A surface that mixes positive charge with exposed hydrophobic groups poses a double problem: a binder must cover the nonpolar patches while finding partners for the polar groups it shields from water. Our target, an archaeal LexA repressor DNA-binding domain-containing protein, presents such a surface, largely on helices. The binder is an antibody Fv, made of VH and VL domains.

Target: MSRKLTEFQKKVYDFIKEHNEMIVSNVPKNMRGAIPSLKNAGLIETFRKPVTQWASKKKLFVKSINKKHP

Starting design: VH: QVQLQESGPGLVKPSETLSLTCTVSGGSISSSSYDWGWIRQPPGKGLEWIGSITSGGFTSYNPSLKSRVTISVDTSKNQFSLKMNSMTAADTAVYYCARYPDDDEDDEYYYFDDNLDYWGQGTLVTVSS VL: QSALTQPPSVSGAPGQRVAISCTGSSAFIEDLFRAHWYQQLPRTAPKLLIYGNNKRPSGVPDRFSGSQSGTSASLVITGLQPEDEADYFCQSLDTNTLATVFGTGTKVTVL

Predicted complex (target, then binder):
Amino acid sequence: MSRKLTEFQKKVYDFIKEHNEMIVSNVPKNMRGAIPSLKNAGLIETFRKPVTQWASKKKLFVKSINKKHP
Amino acid sequence: QVQLQESGPGLVKPSETLSLTCTVSGGSISSSSYDWGWIRQPPGKGLEWIGSITSGGFTSYNPSLKSRVTISVDTSKNQFSLKMNSMTAADTAVYYCARYPDDDEDDEYYYFDDNLDYWGQGTLVTVSS
Amino acid sequence: QSALTQPPSVSGAPGQRVAISCTGSSAFIEDLFRAHWYQQLPRTAPKLLIYGNNKRPSGVPDRFSGSQSGTSASLVITGLQPEDEADYFCQSLDTNTLATVFGTGTKVTVL
């Protein structure tokens, strides 16, 4: 299978990268569909964390993966 | 239980700006991860998506309308709004507001479903001189 | 390009089966983009009928079913009833423009 991103996937990746890390519910609904493919391509990751340090319930977050060597 | 209601003028002159407001009742616009959308339907024709907004204020727009559309949210009034500049006769339509359902945040497989589960009754906007 | 094609009309007698196709020039091929269906009774707002290709919201009878294969989606109504006379619209995503796209609509007539 090709690893080439569609234009849709590229636009969603750029949106997530511009925000670095964000709660998934702030990704517009019509863009959220690219998240599994971008994750499988190694360009983003998802994780759960509390929105505040007081909150007991964790929310799903997405962030871009930056592979640059420091 | 959630209800959506459009409000705004029914008549707009050519070249003027349309302003519509959707009032949400039976739920809070900001208390969950719902997205909110605007759709229109010219008389006797099909549905056209205008755009959407997340509870955090991030927008997405139909590319054919993007240059003249702004969608915004006012959490203190439990409302979201549509502005559309430079109206023409081709913009005559019934305008609907609608809700995207919440994702299941407990599900590790957050598969995308962009269906619209609640719709307002719609408001006819006529563009006429 | 930005519309999903549906037959303009289909008809059937009470108790019969009707099927409505929904096809796009850009396919429903990716597993991320699923078809949704709406029923619009005369002079009313659309109502969600099927989502995620084949899931029914609470209150929708099981004689409504949906499927997706390759480049198209299908809505099937079995046991056709007079109250099923309405317009039906599909919805999916245009992967080139990121726009939500609706089908051209199908009028179901009960004979």
């Amino acid at each position: 299978m090709s690893r080439k991103l569609t234009e849709f996937q590229k636009k969603v990746y750029d949106f997530i990268k511009e925000h670095n890390e964000m709660i998934v519910s702030n990704v517009p609904k019509n863009m959220r569909g690219a998240i599994p493919s971008l994750k499988n391509a190694g360009l983003i990751e998802t994780f759960r964390k509390p929105v505040t340090q007081w909150a007991s319930k964790k929310k799903l977050f997405v962030k871009s993966i930056n592979k640059k060597h420091p | 239980q959630v209800q959506l209601q459009e409000s705004g003028p029914g008549l707009v002159k050519p070249s003027e700006t349309l302003s519509l407001t959707c009032t949400v009742s039976g739920g809070s616009i900001s208390s969950s991860s719902y997205d909110w959308g605007w759709i229109r339907q010219p008389p006797g024709k099909g549905l056209e998506w205008i755009g959407s907004i997340t509870s955090g204020g991030f927008t997405s727009y139909n590319p054919s309308l993007k240059s003249r559309v702004t969608i915004s949210v006012d959490t203190s009034k439990n409302q979201f709004s549509l502005k559309m500049n430079s109206m023409t006769a081709a913009d005559t339509a019934v305008y609907y507001c609608a809700r995207y359902p919440d994702d299941d945040e407990d599900d590790e497989y957050y598969y995308f479903d962009d269906n619209l589960d609640y719709w307002g009754q719609g408001t006819l906007v006529t563009v006429s001189s | 390009q930005s519309a999903l094609t549906q037959p303009p009309s289909v008809s059937g007698a009470p108790g019969q089966r009707v099927a409505i196709s929904c096809t796009g020039s850009s396919a429903f091929i990716e597993d991320l983009f699923r078809a949704h269906w709406y029923q619009q009774l005369p002079r009313t707002a659309p109502k969600l009928l099927i989502y995620g290709n084949n899931k029914r919201p609470s209150g929708v009878p099981d004689r409504f079913s949906g499927s997706q294969s390759g480049t198209s989606a299908s809505l099937v109504i079995t046991g056709l009833q007079p109250e099923d006379e309405a317009d039906y619209f599909c919805q999916s995503l245009d992967t080139n423009t990121l726009a939500t796209v609706f089908g051209t609509g199908t009028k179901v007539t009960v004979l």

All structures here are predicted, and each binding outcome is computed from the modelled interface rather than measured. Numbering is sequential along each chain, not by an antibody scheme. Each candidate is compared with the parent, the best design so far.

## Candidate 1

VH Y100T + VL F33L is predicted to weaken binding. In the parent, the ring of VH Y100 in CDR-H3 lies against target K29, while VL F33 in CDR-L1 makes no consistent contact. The candidate cannot be placed reliably. Threonine may be too short to cover the lysine's hydrocarbon stem, but either substitution could be responsible.

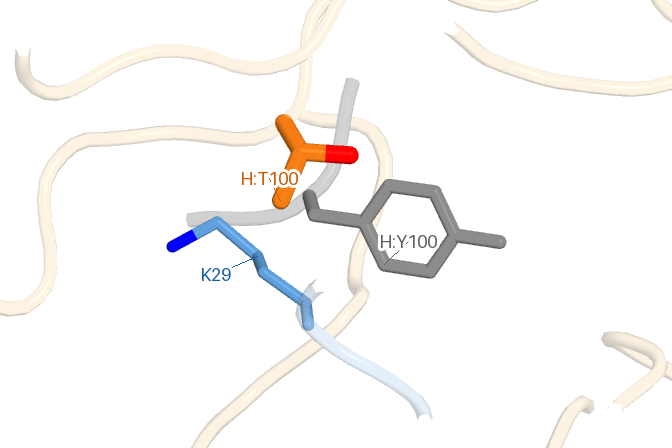
VH Y100T beside target K29, with the old side chain gray, the new one orange and the target blue. These views use one predicted model apiece and draw its polar contacts as dashes; some don't hold up in repeat predictions, and the text doesn't count them.

## Candidate 2

With VH S60L + VL L98Q, predicted affinity falls. VH S60 in CDR-H2 hydrogen-bonds to target N30, as does the backbone of VL L98 in CDR-L3, whose side chain rests on target F8. The pair removes a hydroxyl from a polar contact and puts an amide into a hydrophobic one. Either could be costly, though no dependable complex emerges to show how.

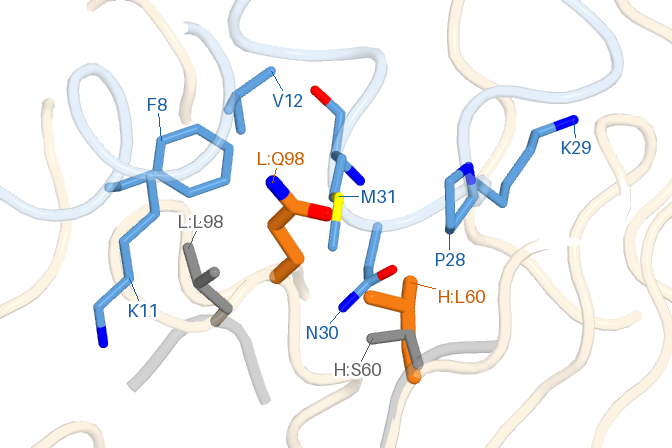
VH S60L + VL L98Q laid onto the parent's pose, near target F8, N30 and M31.

## Candidate 3

VH D107F + VH F112Y leaves predicted binding about the same. Within CDR-H3, position 107 gives up a marginal contact with target R48, while Y112 keeps the packing against target G33 and adds R32. Retaining the ring at 112 plausibly helps the pair to be tolerated. The starting design remains the parent.

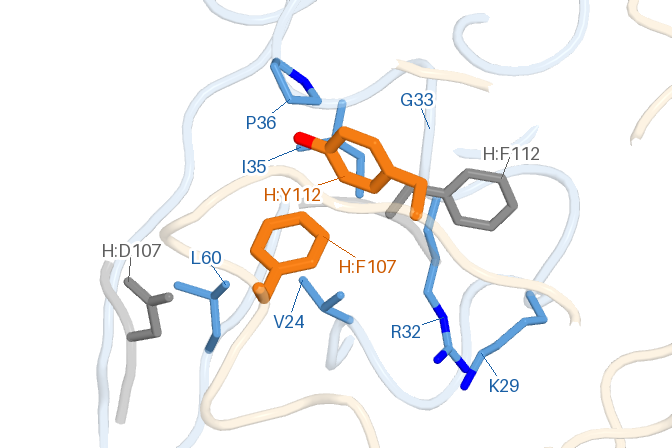
VH D107F + VH F112Y with target R32, G33, I35 and P36.

## Candidate 4

VL L98Q alone is computed to be unfavorable. This isolates half of candidate 2 and shows that it suffices for a loss, leaving the effect of VH S60L unknown. The new contacts are uncertain. Glutamine could still offer a backbone hydrogen bond to target N30, so poorer hydrophobic packing against target F8 is the likelier cause.

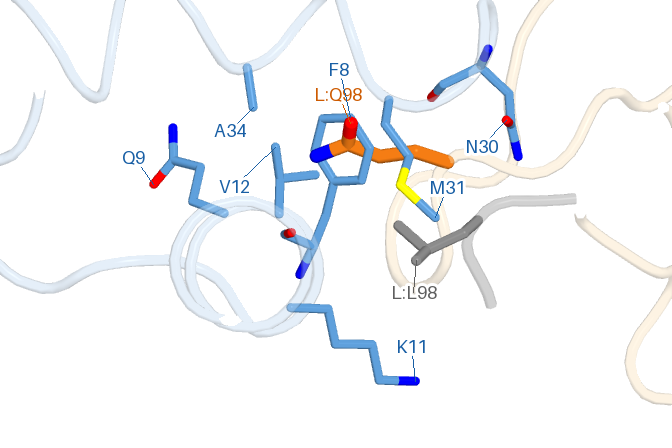
VL L98Q superimposed on the parent's pose, with target F8, N30 and M31.

## Candidate 5

VH T54V + VH G56Q is predicted to diminish binding. In CDR-H2, T54 sits against target N26 and P28, and the G56 backbone hydrogen-bonds to N26. Valine keeps threonine's shape without its hydroxyl, and glutamine may disfavor a backbone conformation open to glycine. With no trustworthy model of this complex, both explanations remain tentative.

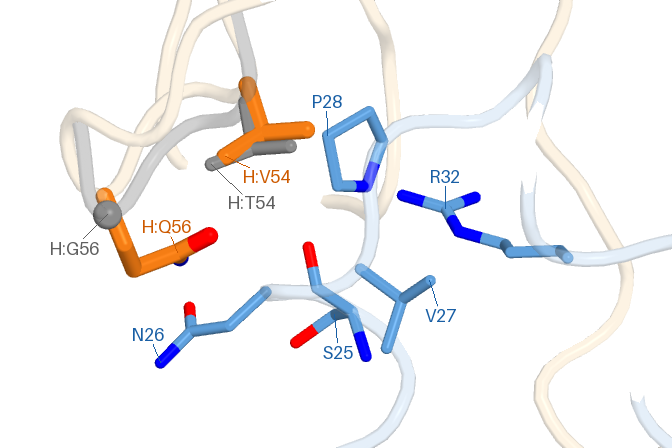
VH T54V + VH G56Q near target S25, N26 and P28.

## Candidate 6

The VH F58W variant is expected to be a weaker binder. F58 in CDR-H2 nestles among target F15, H19, M22, N26 and P28, whereas the variant has no well-defined binding mode. Tryptophan is also aromatic, so the loss suggests that the size and shape of the ring matter here.

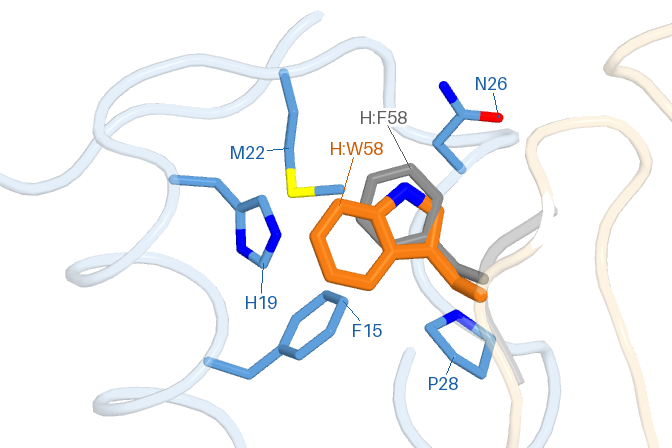
VH F58W overlaid on the parent's pose, among target F15, H19, M22, N26 and P28.

## Candidate 7

Predicted affinity falls with VL L93M. This CDR-L3 leucine lies against target F8 and N30, and where methionine would sit is unresolved. Both are hydrophobic, but the branched leucine may fill the space better than a flexible, linear chain.

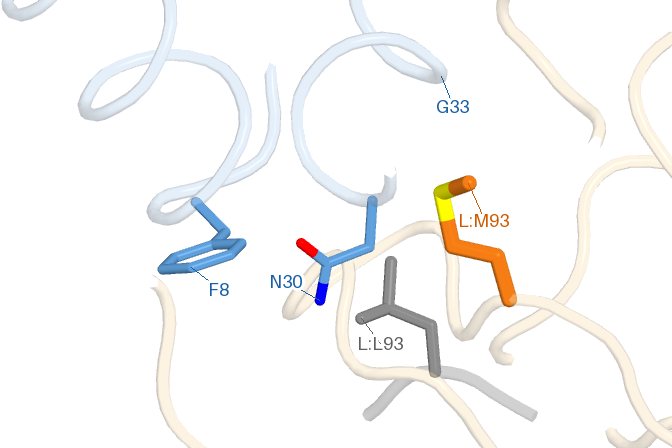
VL L93M with target F8, N30 and G33.

## Candidate 8

VH S52Q + VH D103E is computed to be roughly neutral. Position 52 in CDR-H2, previously without a steady contact, now grazes target P28, K29 and N30. In CDR-H3, D103 forms salt bridges with target K29 and R32, but E103 keeps only K29. Elsewhere, VH T54 gains a hydrogen bond to target N26, and VL L32 meets target F8. Gains and losses may cancel, and the parent stays.

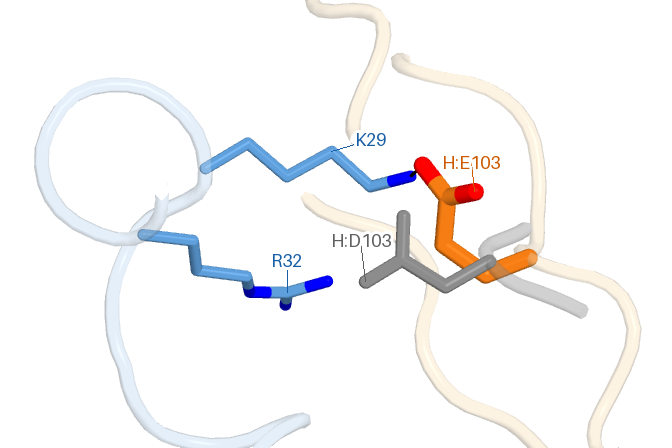
VH D103E beside target K29 and R32.

## Candidate 9

VH D35E is predicted to strengthen binding. In CDR-H1, D35 hydrogen-bonds to the backbone of target K29 and forms a salt bridge with target R32. E35 keeps the hydrogen bond and trades the salt bridge for packing against target P28 and K29. VL L32 also reaches target F8, and the VL N96 backbone hydrogen-bonds to target K11. The extra methylene seems to improve the fit enough to outweigh a lost ion pair. This candidate becomes the parent.

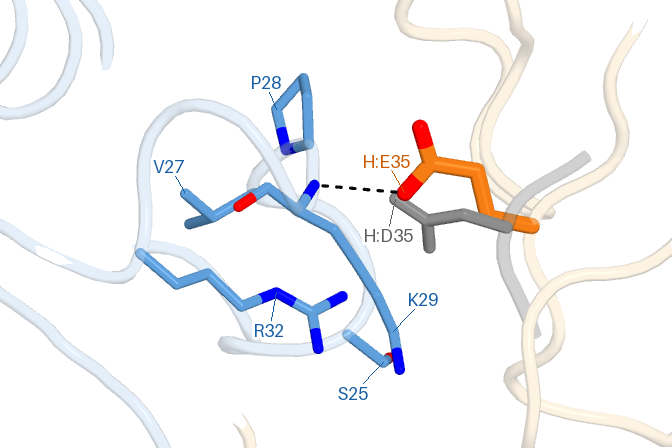
VH D35E with target P28, K29 and R32.

## Candidate 10

With VH T54K + VH D103L, predicted affinity falls sharply. Leucine cannot reproduce the salt bridges from D103 to target K29 and R32. Lysine replaces the compact threonine against target N26 and P28, bringing positive charge toward a basic surface. Charge mismatch is a reasonable inference, but the complex is too uncertain to inspect and the two effects are inseparable.

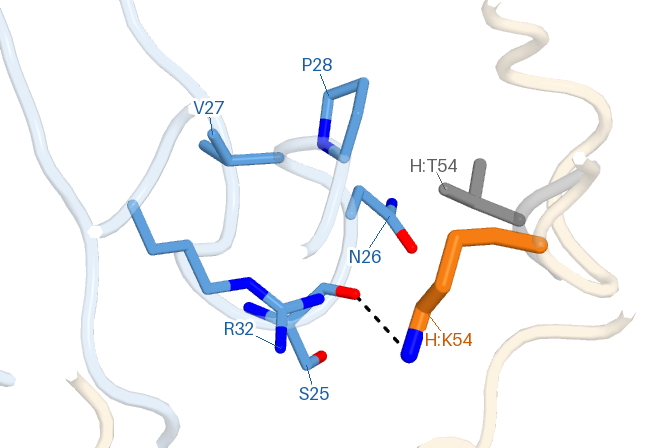
VH T54K near target N26, P28 and R32.

## Candidate 11

VH D102E + VH Y111F is predicted to boost binding. In CDR-H3, neither acid at 102 holds a steady target contact, and either ring at 111 only brushes target K29 and R32. The pair lengthens an acid and removes a hydroxyl, but the contacts do not explain the gain. Both substitutions are carried forward.

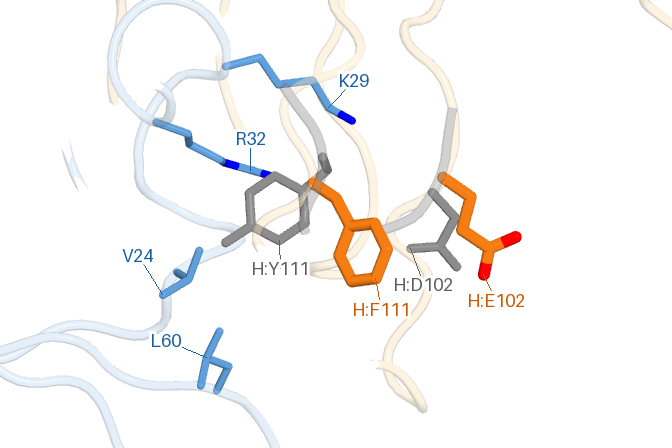
VH D102E + VH Y111F with target V24, K29, R32 and L60.

## Candidate 12

VH G56S + VL L93F is computed to be strongly unfavorable. In the parent, both positions meet target N26 or N30: the glycine backbone hydrogen-bonds to N26, and the leucine leans on N30. No credible arrangement emerges for the candidate. Serine may restrict the loop and phenylalanine may crowd the interface, in keeping with candidates 5 and 7, though their shares are unknown.

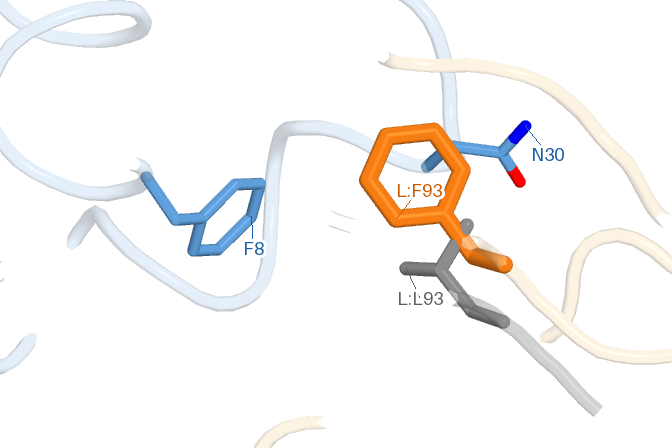
VL L93F beside target F8 and N30.

## Candidate 13

Predicted affinity rises with VH D114N. The CDR-H3 aspartate only skims target K29, while asparagine hydrogen-bonds to target N30. VL T100 also gains a hydrogen bond to N30 as VH S60 loses its own. VL L93 regains target F8, and VH F58 leaves target P28. An amide can both donate and accept hydrogen bonds, which may suit N30 better than a carboxylate does. N114 joins the parent.

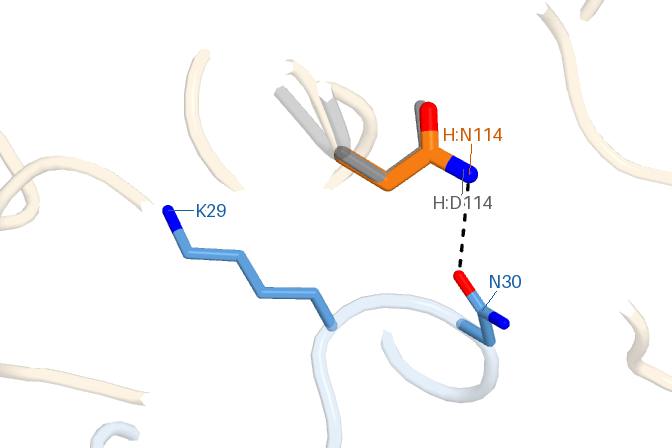
VH D114N with target K29 and N30.

## Candidate 14

VH P101V is predicted to weaken binding greatly. The backbone of this CDR-H3 proline hydrogen-bonds to target K29, and the valine variant's contacts cannot be assigned. Valine has the same backbone carbonyl, so proline's value probably lies in the ring holding the loop in shape.

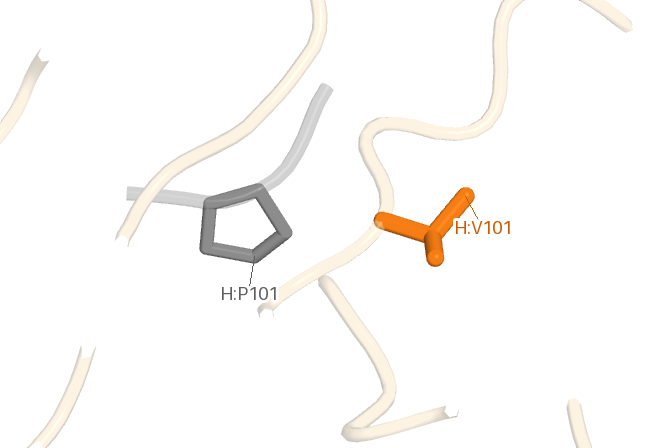
Close-up of VH P101V, with no target residue near enough to be drawn.

## Candidate 15

The VL I29D variant is expected to be a stronger binder. Neither side chain at this CDR-L1 position contacts the target consistently. Elsewhere, VH F111 gains packing against target P36, while VH E105 loses a salt bridge to target K59 and VL L93 loses target F8. The effect appears indirect, perhaps through loop shape or attraction to the basic target, and the contacts do not settle it. D29 is kept.

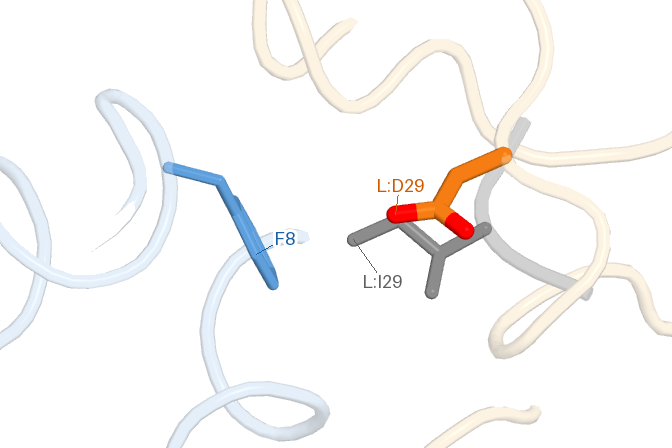
VL I29D with target F8.

## What the target wants

Candidate 15 is the best design overall. It carries VH D35E + VH D102E + VH Y111F + VH D114N + VL I29D and is predicted to bind far more strongly than the starting design.

Final design: VH: QVQLQESGPGLVKPSETLSLTCTVSGGSISSSSYEWGWIRQPPGKGLEWIGSITSGGFTSYNPSLKSRVTISVDTSKNQFSLKMNSMTAADTAVYYCARYPEDDEDDEYYFFDNNLDYWGQGTLVTVSS VL: QSALTQPPSVSGAPGQRVAISCTGSSAFDEDLFRAHWYQQLPRTAPKLLIYGNNKRPSGVPDRFSGSQSGTSASLVITGLQPEDEADYFCQSLDTNTLATVFGTGTKVTVL

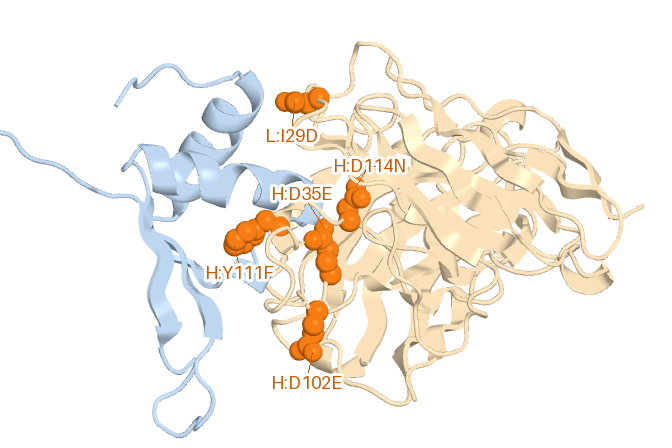
The whole final complex, with the target pale blue, the binder pale orange and side chains that differ from the start as orange spheres.

The predictions favor a polar center built around target K29 and N30. K29 is enclosed by a glutamate at VH 35, the ring of VH Y100, the backbone of VH P101 and an acid at VH 103, where aspartate also pairs with target R32. N30 takes neutral hydrogen-bond partners: VH N114, VL T100 and the VL L98 backbone.

Around this center, the models favor well-fitted hydrophobic side chains. VH F58 covers target F15, H19 and M22, the rings of VH F111 and F112 lie by target G33 and P36, and VL L32 and L98 meet target F8. The small VH T54 and G56 engage target N26.

The predictions argue against tryptophan at VH 58, glutamine at VL 98, methionine at VL 93 and valine at VH 101. Less certainly, because the evidence comes from pairs, they also disfavor shrinking VH Y100, replacing VH G56, removing the acid at VH 103 or adding positive charge at VH 54. Even against this basic target, predicted affinity depends on where each acid sits, and beside N30 an amide is preferred.